# Fitting a nanobody to a charged, helical face of VapC

How does a binder hold on to a surface where charges and greasy side chains sit side by side? This site on the ribonuclease VapC, from Pseudomonadota, is mostly helical, with aspartates, a glutamate and arginines scattered among leucines and alanines. Covering the nonpolar groups is generally favorable, but a charge that loses its water needs a partner in return.

The target sequence is: MSAYIDTSALAKCYIREPRSLDVLDWVDAQDEVATSPLTLVEFRCVLARRRRAQQIDLQLERVALAEFDRDVQATAWRIQQDASSLFVEARQLIDLIPELPLRALDALHLAYARHYGAVSFATADKHQADAARALGIPVFTFY

The starting binder, a 113-residue nanobody, is: QVQLQESGGGLVQPGGSLRLSCAASGTPFRSSLMGWYRQAPGKERELVASIRYLGITIYAESVEGRFTISRDNVKNTLYLQMNSLKPEDTAMYYCRDFDTKSWGQGTQVTVSS

A model of the two together, with the target as the first chain:
Amino acid sequence: MSAYIDTSALAKCYIREPRSLDVLDWVDAQDEVATSPLTLVEFRCVLARRRRAQQIDLQLERVALAEFDRDVQATAWRIQQDASSLFVEARQLIDLIPELPLRALDALHLAYARHYGAVSFATADKHQADAARALGIPVFTFY
Amino acid sequence: QVQLQESGGGLVQPGGSLRLSCAASGTPFRSSLMGWYRQAPGKERELVASIRYLGITIYAESVEGRFTISRDNVKNTLYLQMNSLKPEDTAMYYCRDFDTKSWGQGTQVTVSS
């Protein structure tokens, strides 16, 4: 059984931020940590955005991406498979919790976690945490 | 399968320095993530520094600027250089291999006030 991690928390494993070591410690305590193919794209965007904002330099951007790719190849993250229904499932989640401001990519992370039966959900995003709680998924927060 | 052995602990005065070593054996040192945990009496273990295979490091705020983690992938050794030591750094220090889930036996660091 896998815990699920979204991009906001996963990025803290590669870039020094508040709570970074807490995320690493949490990951270490799990039997298996999964994420979605969305994370492959989102993490690349996180690194590029941080570099454009001069929060990391080109060297750190390149090394962090290489470290992430190495971890994916070594299956340190289980990248969950696409299923044809995931976009519809994500749309349906917005209907289930209409009172919460759930963005498209946030809904997709939850759809992956729910579809594959994640035992818990790790995030550093407050809105994502609220949405996961509303769906009854145990949540670990790192904001 | 991986066996970890820490060394380099001891008694030191505040402001002093120590260098911890962790020798890995049993299999090649290929782990993507290694770290140093510490445990003070009556407290839970806490991760104070981590280093990835290509050299990305992350430190706890309480030790940043004073501690330096490094690894030698040829010698299969993890290091922690501890400078400007404070009494609150007193703890048993443990090497952790996150990939194999292996712990060392620990090495004691004592900073006398």
């Amino acid at each position: 059984m896998s815990a699920y991690i979204d991009t906001s928390a996963l990025a803290k494993c590669y870039i020094r931020e508040p709570r970074s070591l807490d995320v690493l410690d949490w990951v270490d305590a799990q039997d298996e940590v999964a994420t979605s193919p969305l994370t492959l794209v989102e993490f690349r965007c996180v690194l590029a955005r941080r570099r454009r904002a001069q929060q990391i330099d080109l060297q750190l951007e390149r090394v962090a991406l290489a470290e992430f790719d190495r971890d994916v190849q070594a299956t340190a993250w289980r990248i969950q498979q696409d299923a044809s229904s995931l976009f519809v499932e994500a749309r349906q989640l917005i209907d289930l919790i209409p009172e919460l401001p759930l963005r498209a990519l946030d809904a997709l992370h939850l759809a992956y976690a729910r579809h594959y039966g994640a035992v818990s959900f790790a995030t550093a995003d407050k809105h994502q945490a609220d949405a996961a709680r509303a769906l009854g998924i145990p949540v670990f927060t790192f904001y | 399968q991986v066996q970890l052995q820490e060394s380099g602990g001891g008694l030191v005065q505040p402001g002093g320095s120590l260098r911890l070593s962790c020798a890995a054996s049993g299999t090649p040192f290929r782990s993507s993530l290694m770290g140093w945990y510490r445990q003070a009496p009556g407290k839970e273990r806490e991760l104070v520094a981590s280093i990835r295979y290509l050299g990305i490091t992350i430190y706890a705020e309480s030790v940043e600027g004073r501690f330096t983690i490094s690894r030698d992938n040829v010698k299969n050794t993890l290091y922690l250089q501890m400078n400007s030591l404070k009494p609150e750094d007193t703890a048993m220090y443990y090497c952790r291999d996150f990939d194999t889930k292996s712990w060392g036996q620990g090495t004691q660091v004592t900073v006398s006030s």

Residues are numbered sequentially along each chain, without an antibody numbering scheme. Every structure and every change in binding here is computed, not measured. A script picks the edits, and each step is built on and compared with the best design so far.

## 1. Phe98 to Tyr

The binder's Phe98, in CDR3, rests against target Asp28. The short version for Tyr98: likely no change in binding, so the starting design stays. Tyrosine leans on the same aspartate, and its added hydroxyl finds no evident partner. A few new CDR2 contacts bring no net gain.

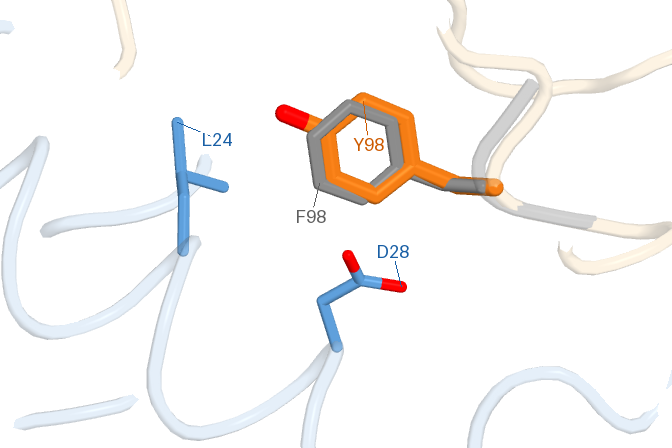
Phe98 to Tyr near Leu24 and Asp28, with the old side chain gray, the new one orange and target residues blue. Each close-up shows one of several predicted models, with close polar atoms joined by dashes; some don't hold up in repeat predictions, and the text doesn't count them.

## 2. Ser32 to Ala

Ser32, in the binder's CDR1, hydrogen-bonds to target Asp71. Incorporating alanine is predicted to leave affinity about the same, and the edit is not kept. Ala32 only grazes target Arg70 and Asp71. The lost bond seems to be worth little, perhaps because water can replace it.

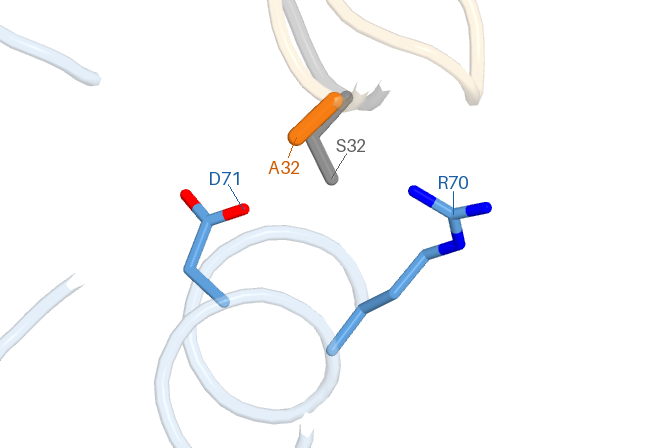
Ser32 to Ala beside target Arg70 and Asp71.

## 3. Tyr53 to Phe and Phe98 to Met

The binder's Tyr53, in CDR2, lies against target Arg70, and Phe98 against target Asp28. With both edits tried together, binding rises, per the model, and this becomes the best design so far.

Phe53 keeps the arginine contact without a hydroxyl. Met98 stays beside Asp28 and also reaches target Leu24, plausibly because a flexible chain fits where a rigid ring cannot. Elsewhere, binder Thr57 gains hydrogen bonds to target Arg16. Neither edit can claim the credit alone.

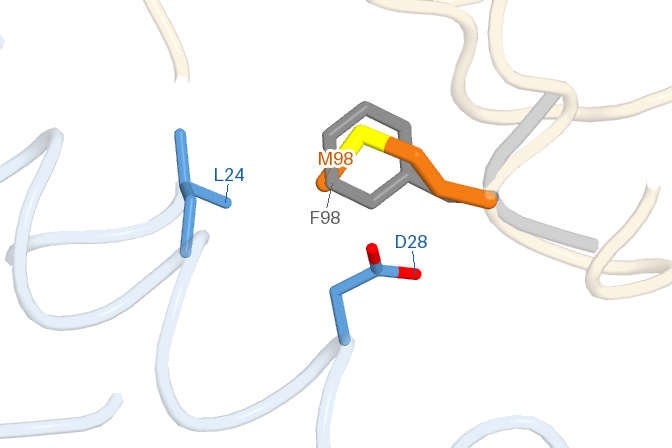
Phe98 to Met with target Leu24 and Asp28.

## 4. Thr57 to Ile

The binder's Thr57, in CDR2, hydrogen-bonds to target Arg16 through both backbone and side chain. Computed against the best design so far, isoleucine comes out flat for binding, so threonine stays. Ile57 makes no lasting target contact, while a new backbone bond from binder Ile56 to target Glu67 may offset the loss.

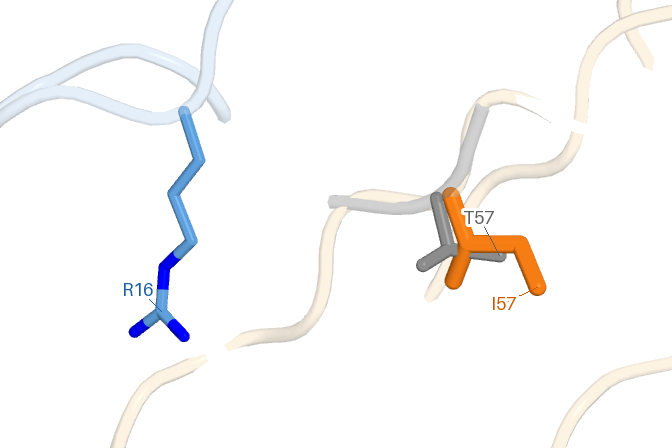
Thr57 to Ile next to target Arg16.

## 5. Arg52 to Tyr and Phe53 to Tyr

The binder's Arg52, in CDR2, forms a salt bridge with target Asp71, hydrogen-bonds to the backbone of Cys13, and lies along Tyr14 and Glu67. Its neighbor Phe53 touches target Arg70. As a result of these edits, predicted affinity falls sharply, and both are dropped.

The model cannot place this binder reliably, leaving no contacts to interpret. Since the starting design accommodates Tyr53, suspicion falls on losing the arginine.

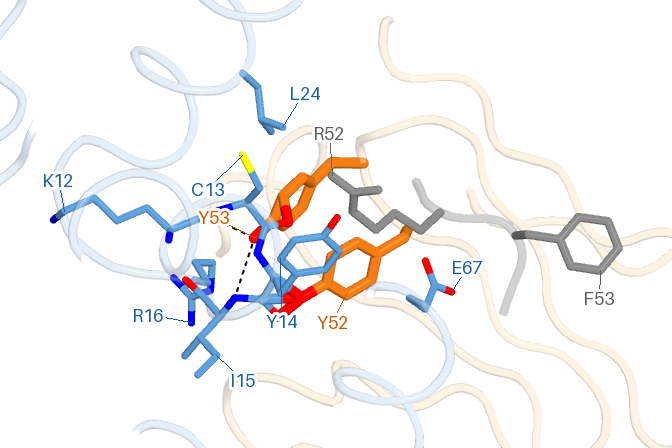
Arg52 to Tyr and Phe53 to Tyr, with target residues including Cys13, Tyr14 and Glu67.

## 6. Arg52 to Phe and Tyr59 to Arg

Here the edit to Arg52, the partner of target Asp71, comes with one to CDR2's Tyr59, which rests on target Arg16. The short version for this pair: likely much worse binding, and neither is kept.

Phe52 touches target Cys13, Tyr14 and Glu67 but offers neither salt bridge nor hydrogen bond. Arg59 brings a positive charge close to target Arg16, which also loses its bonds to binder Thr57. Both the missing attraction and the added repulsion could contribute.

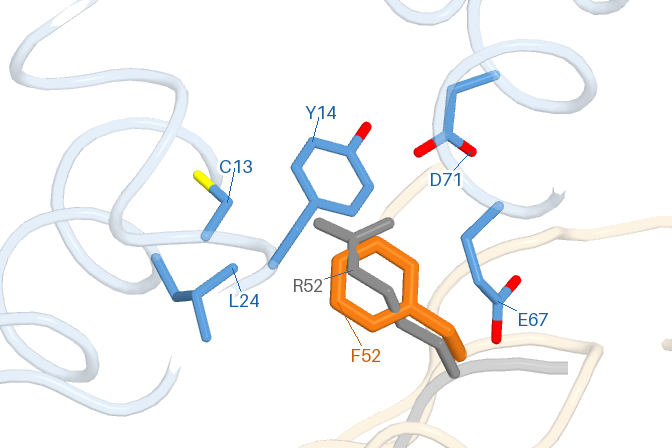
Arg52 to Phe among target Cys13, Tyr14, Glu67 and Asp71.

## 7. Arg52 to Phe and Phe53 to Lys

In the binder, Arg52 pairs with target Asp71 and Phe53 covers target Arg70. Incorporating these edits is expected to reduce affinity greatly, so the best design so far stands.

Phe52 again makes only packing contacts, and binder Ser32 loses its bond to Asp71. Lys53 forms a backbone hydrogen bond to target Glu67, but its charge sits near Arg70. Moving the positive charge one position along apparently fails to replace it and may add repulsion.

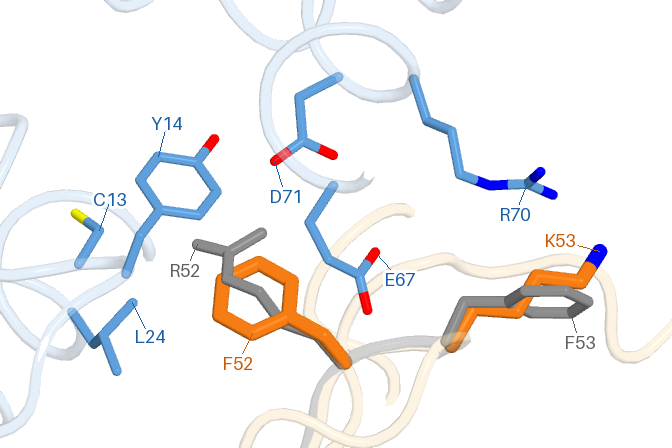
Arg52 to Phe and Phe53 to Lys near target Glu67, Arg70 and Asp71.

## 8. Ser50 to Thr

Ser50, in the binder's CDR2, only brushes target Leu21 and Leu24. With threonine tried in its place, modelled binding rises, and the edit is carried forward into the best design so far.

Thr50 settles against Leu24. Threonine is serine plus a methyl group, which probably fills a small gap beside the leucine and buries more nonpolar surface while keeping the hydroxyl.

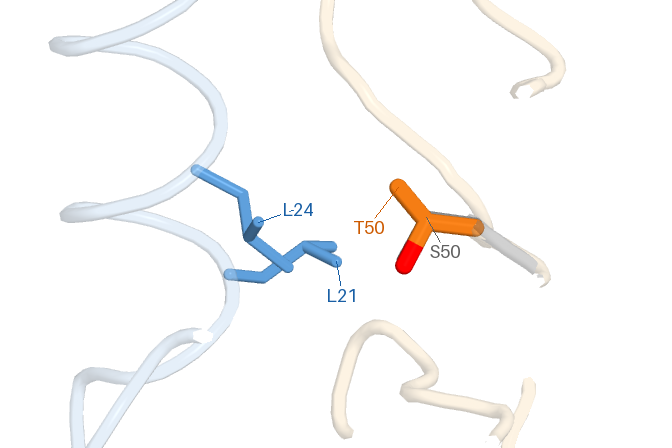
Ser50 to Thr facing target Leu21 and Leu24.

## 9. Ile56 to Tyr and Met98 to His

The binder's Ile56, in CDR2, nestles among target Leu60, Val63, Ala64 and Glu67, while Met98 lies against target Asp28. Computed against the best design so far, the outcome is strongly negative for binding, and both edits are discarded.

Tyr56 keeps Leu60 but otherwise shifts to target Tyr14, Ile15 and Arg16, hydrogen-bonding to the last one's backbone. His98 gains a hydrogen bond to Asp28 as binder Tyr37 loses one. The tyrosine may be too large for isoleucine's mostly nonpolar niche, though the histidine could share the blame.

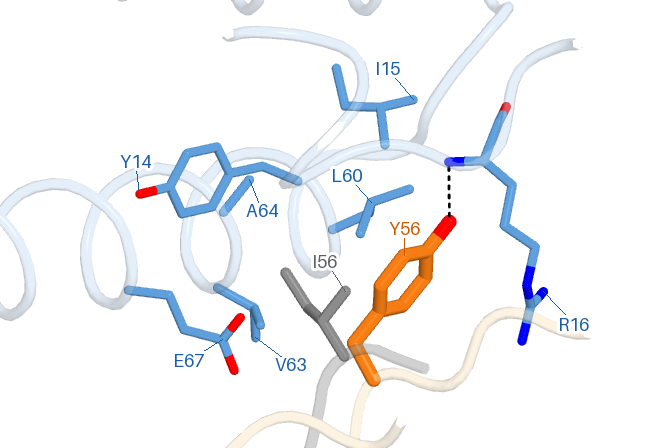
Ile56 to Tyr with target Tyr14, Ile15, Arg16, Leu60, Val63 and Ala64.

## 10. Arg52 to Trp and Arg96 to Lys

Both binder arginines form salt bridges: Arg52 with target Asp71, and CDR3's Arg96 with target Asp28. As a result of the two edits, computed affinity decreases steeply, and neither is retained.

No trustworthy binding arrangement emerges. Lysine keeps the charge but lacks arginine's reach and flat hydrogen-bonding head, which might matter. This pair alone cannot separate that effect from the tryptophan's.

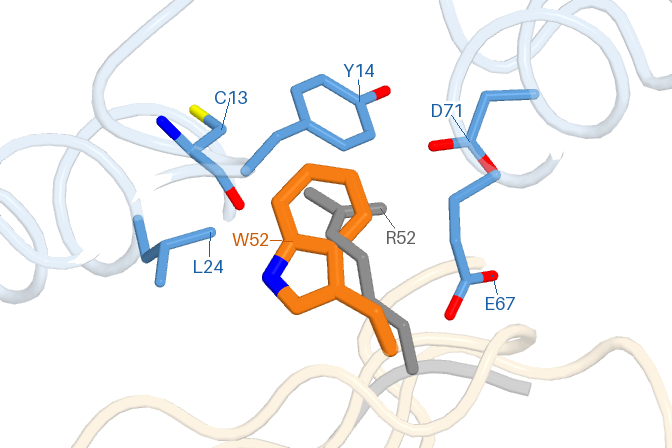
Arg52 to Trp, laid onto the earlier design's pose, near target Cys13, Tyr14, Glu67 and Asp71.

## 11. Arg52 to Trp

This time binder Arg52, with its links to target Asp71 and the Cys13 backbone, changes alone. The short version for Trp52: likely worse binding, so arginine stays.

Tryptophan preserves the hydrogen bond to Cys13 and touches target Tyr14, Glu67 and Asp71, but cannot form the salt bridge. Charge therefore seems to matter beyond filling the space. The loss is milder than in step 10, suggesting that Lys96 does additional harm there.

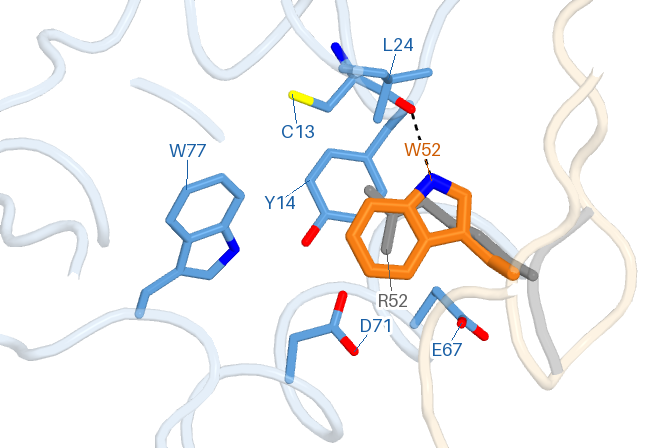
Arg52 to Trp surrounded by target Cys13, Tyr14, Glu67, Asp71 and Trp77.

## 12. Ser32 to Asp and Arg96 to Leu

Binder Ser32 now hydrogen-bonds to target Arg70 and Asp71, and Arg96 pairs with target Asp28. Incorporating both edits is predicted to reduce affinity severely, and they are set aside.

The model finds no dependable pose. Chemically, Asp32 would put a negative charge near Asp71, and Leu96 would remove a partner from Asp28. Either could be responsible.

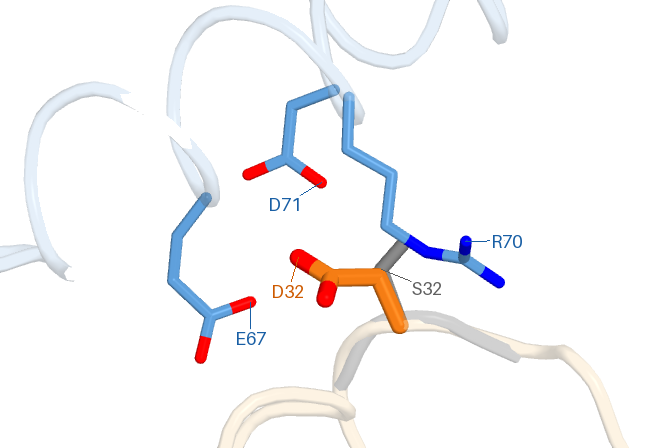
Ser32 to Asp, laid onto the earlier design's pose, near target Glu67, Arg70 and Asp71.

## 13. Thr50 to Ser and Met98 to Phe

Binder Thr50 contacts target Leu24, and Met98 contacts target Asp28. With both starting residues tried again, binding drops, per the model, so threonine and methionine remain.

Ser50 scarcely reaches the leucines, while Phe98 still meets Asp28. In the framework, binder Tyr37 loses its bond to Asp28, and Leu47 loses touch with target Leu24 and Asp25. This agrees with step 8 but does not isolate the value of Met98.

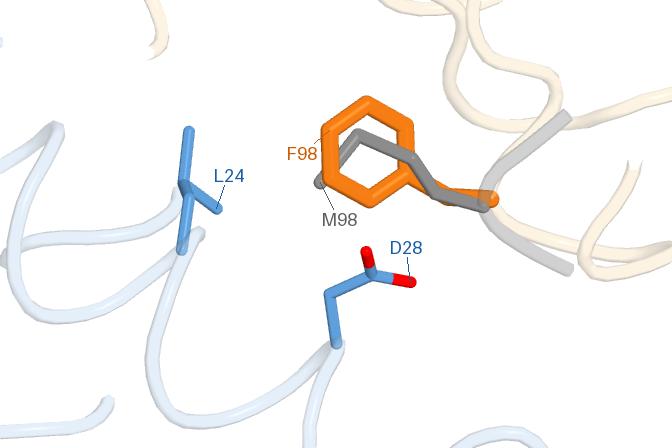
Met98 to Phe beside target Leu24 and Asp28.

## 14. Arg96 to Pro

The binder's Arg96 lies against target Asp28 and forms a salt bridge with it. Computed against the best design so far, proline is heavily negative for binding and is not adopted.

The binder again has no reliable placement. Proline removes the charge and also constrains the backbone at the base of CDR3, so the cost may reflect loop shape as well as the salt bridge.

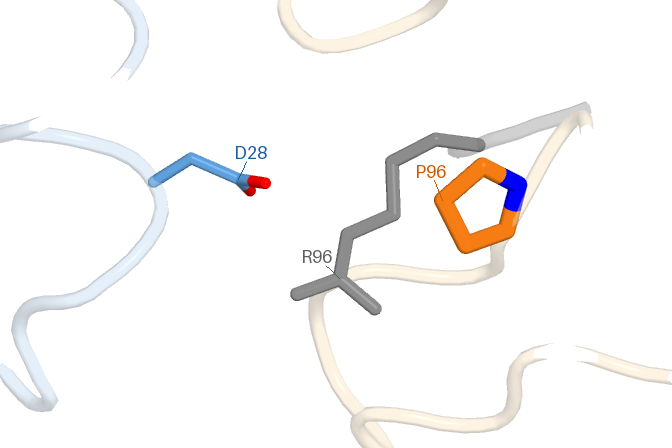
Arg96 to Pro, laid onto the earlier design's pose, with target Asp28.

## 15. Arg30 to Lys and Leu54 to Ile

Binder Arg30, in CDR1, makes a backbone hydrogen bond to target Arg70. Leu54, in CDR2, touches target Ala66 and Glu67 and bonds to the latter through its backbone. As a result of these edits, predicted affinity holds, and the best design so far is unchanged.

Lys30 only skims Arg70, while Ile54 keeps leucine's contacts and adds target Val63. These conservative swaps may each matter little, or they may cancel.

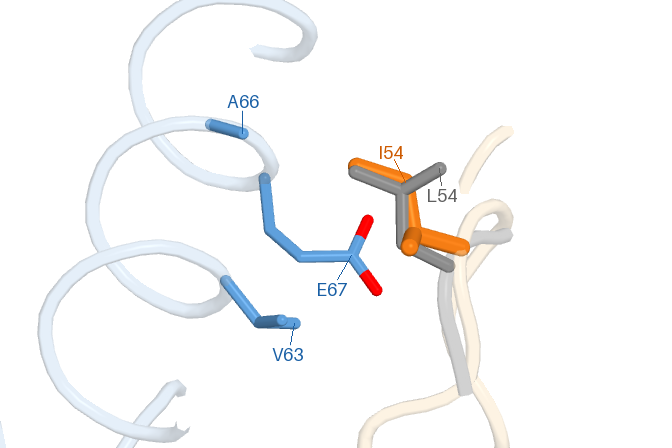
Leu54 to Ile against target Val63, Ala66 and Glu67.

## What this target wants

The best design overall comes from step 8 and is predicted to bind far better than the start, with a confidently modelled interface. It carries Ser50 to Thr, Tyr53 to Phe and Phe98 to Met.

Its sequence is: QVQLQESGGGLVQPGGSLRLSCAASGTPFRSSLMGWYRQAPGKERELVATIRFLGITIYAESVEGRFTISRDNVKNTLYLQMNSLKPEDTAMYYCRDMDTKSWGQGTQVTVSS

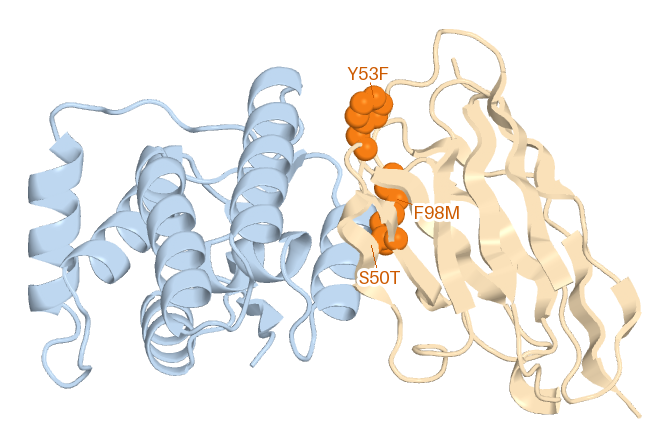
The final complex, with the target pale blue, the binder pale orange and the changed side chains as orange spheres.

The predictions favor arginine at binder positions 52 and 96, paired with target Asp71 and Asp28. Every variant replacing either fares worse, although only Trp52 and Pro96 are tested alone. Binder Lys101 and Tyr37 also engage Asp28, but are never varied.

Around these charges, the predictions favor close, modestly sized packing: threonine at binder position 50 against target Leu24, and probably isoleucine at 56 among target Leu60, Val63 and Ala64. Phe53 against target Arg70 and Met98 against Asp28 are supported as a pair. Binder positions 32 and 57 tolerate alanine and isoleucine, respectively, despite losing hydrogen bonds.

The clearest things to avoid are aromatic rings at binder position 52 and proline at 96. Combined edits also caution against a bulky ring at 56, positive charges facing target Arg16 or Arg70, and a negative charge beside target Asp71.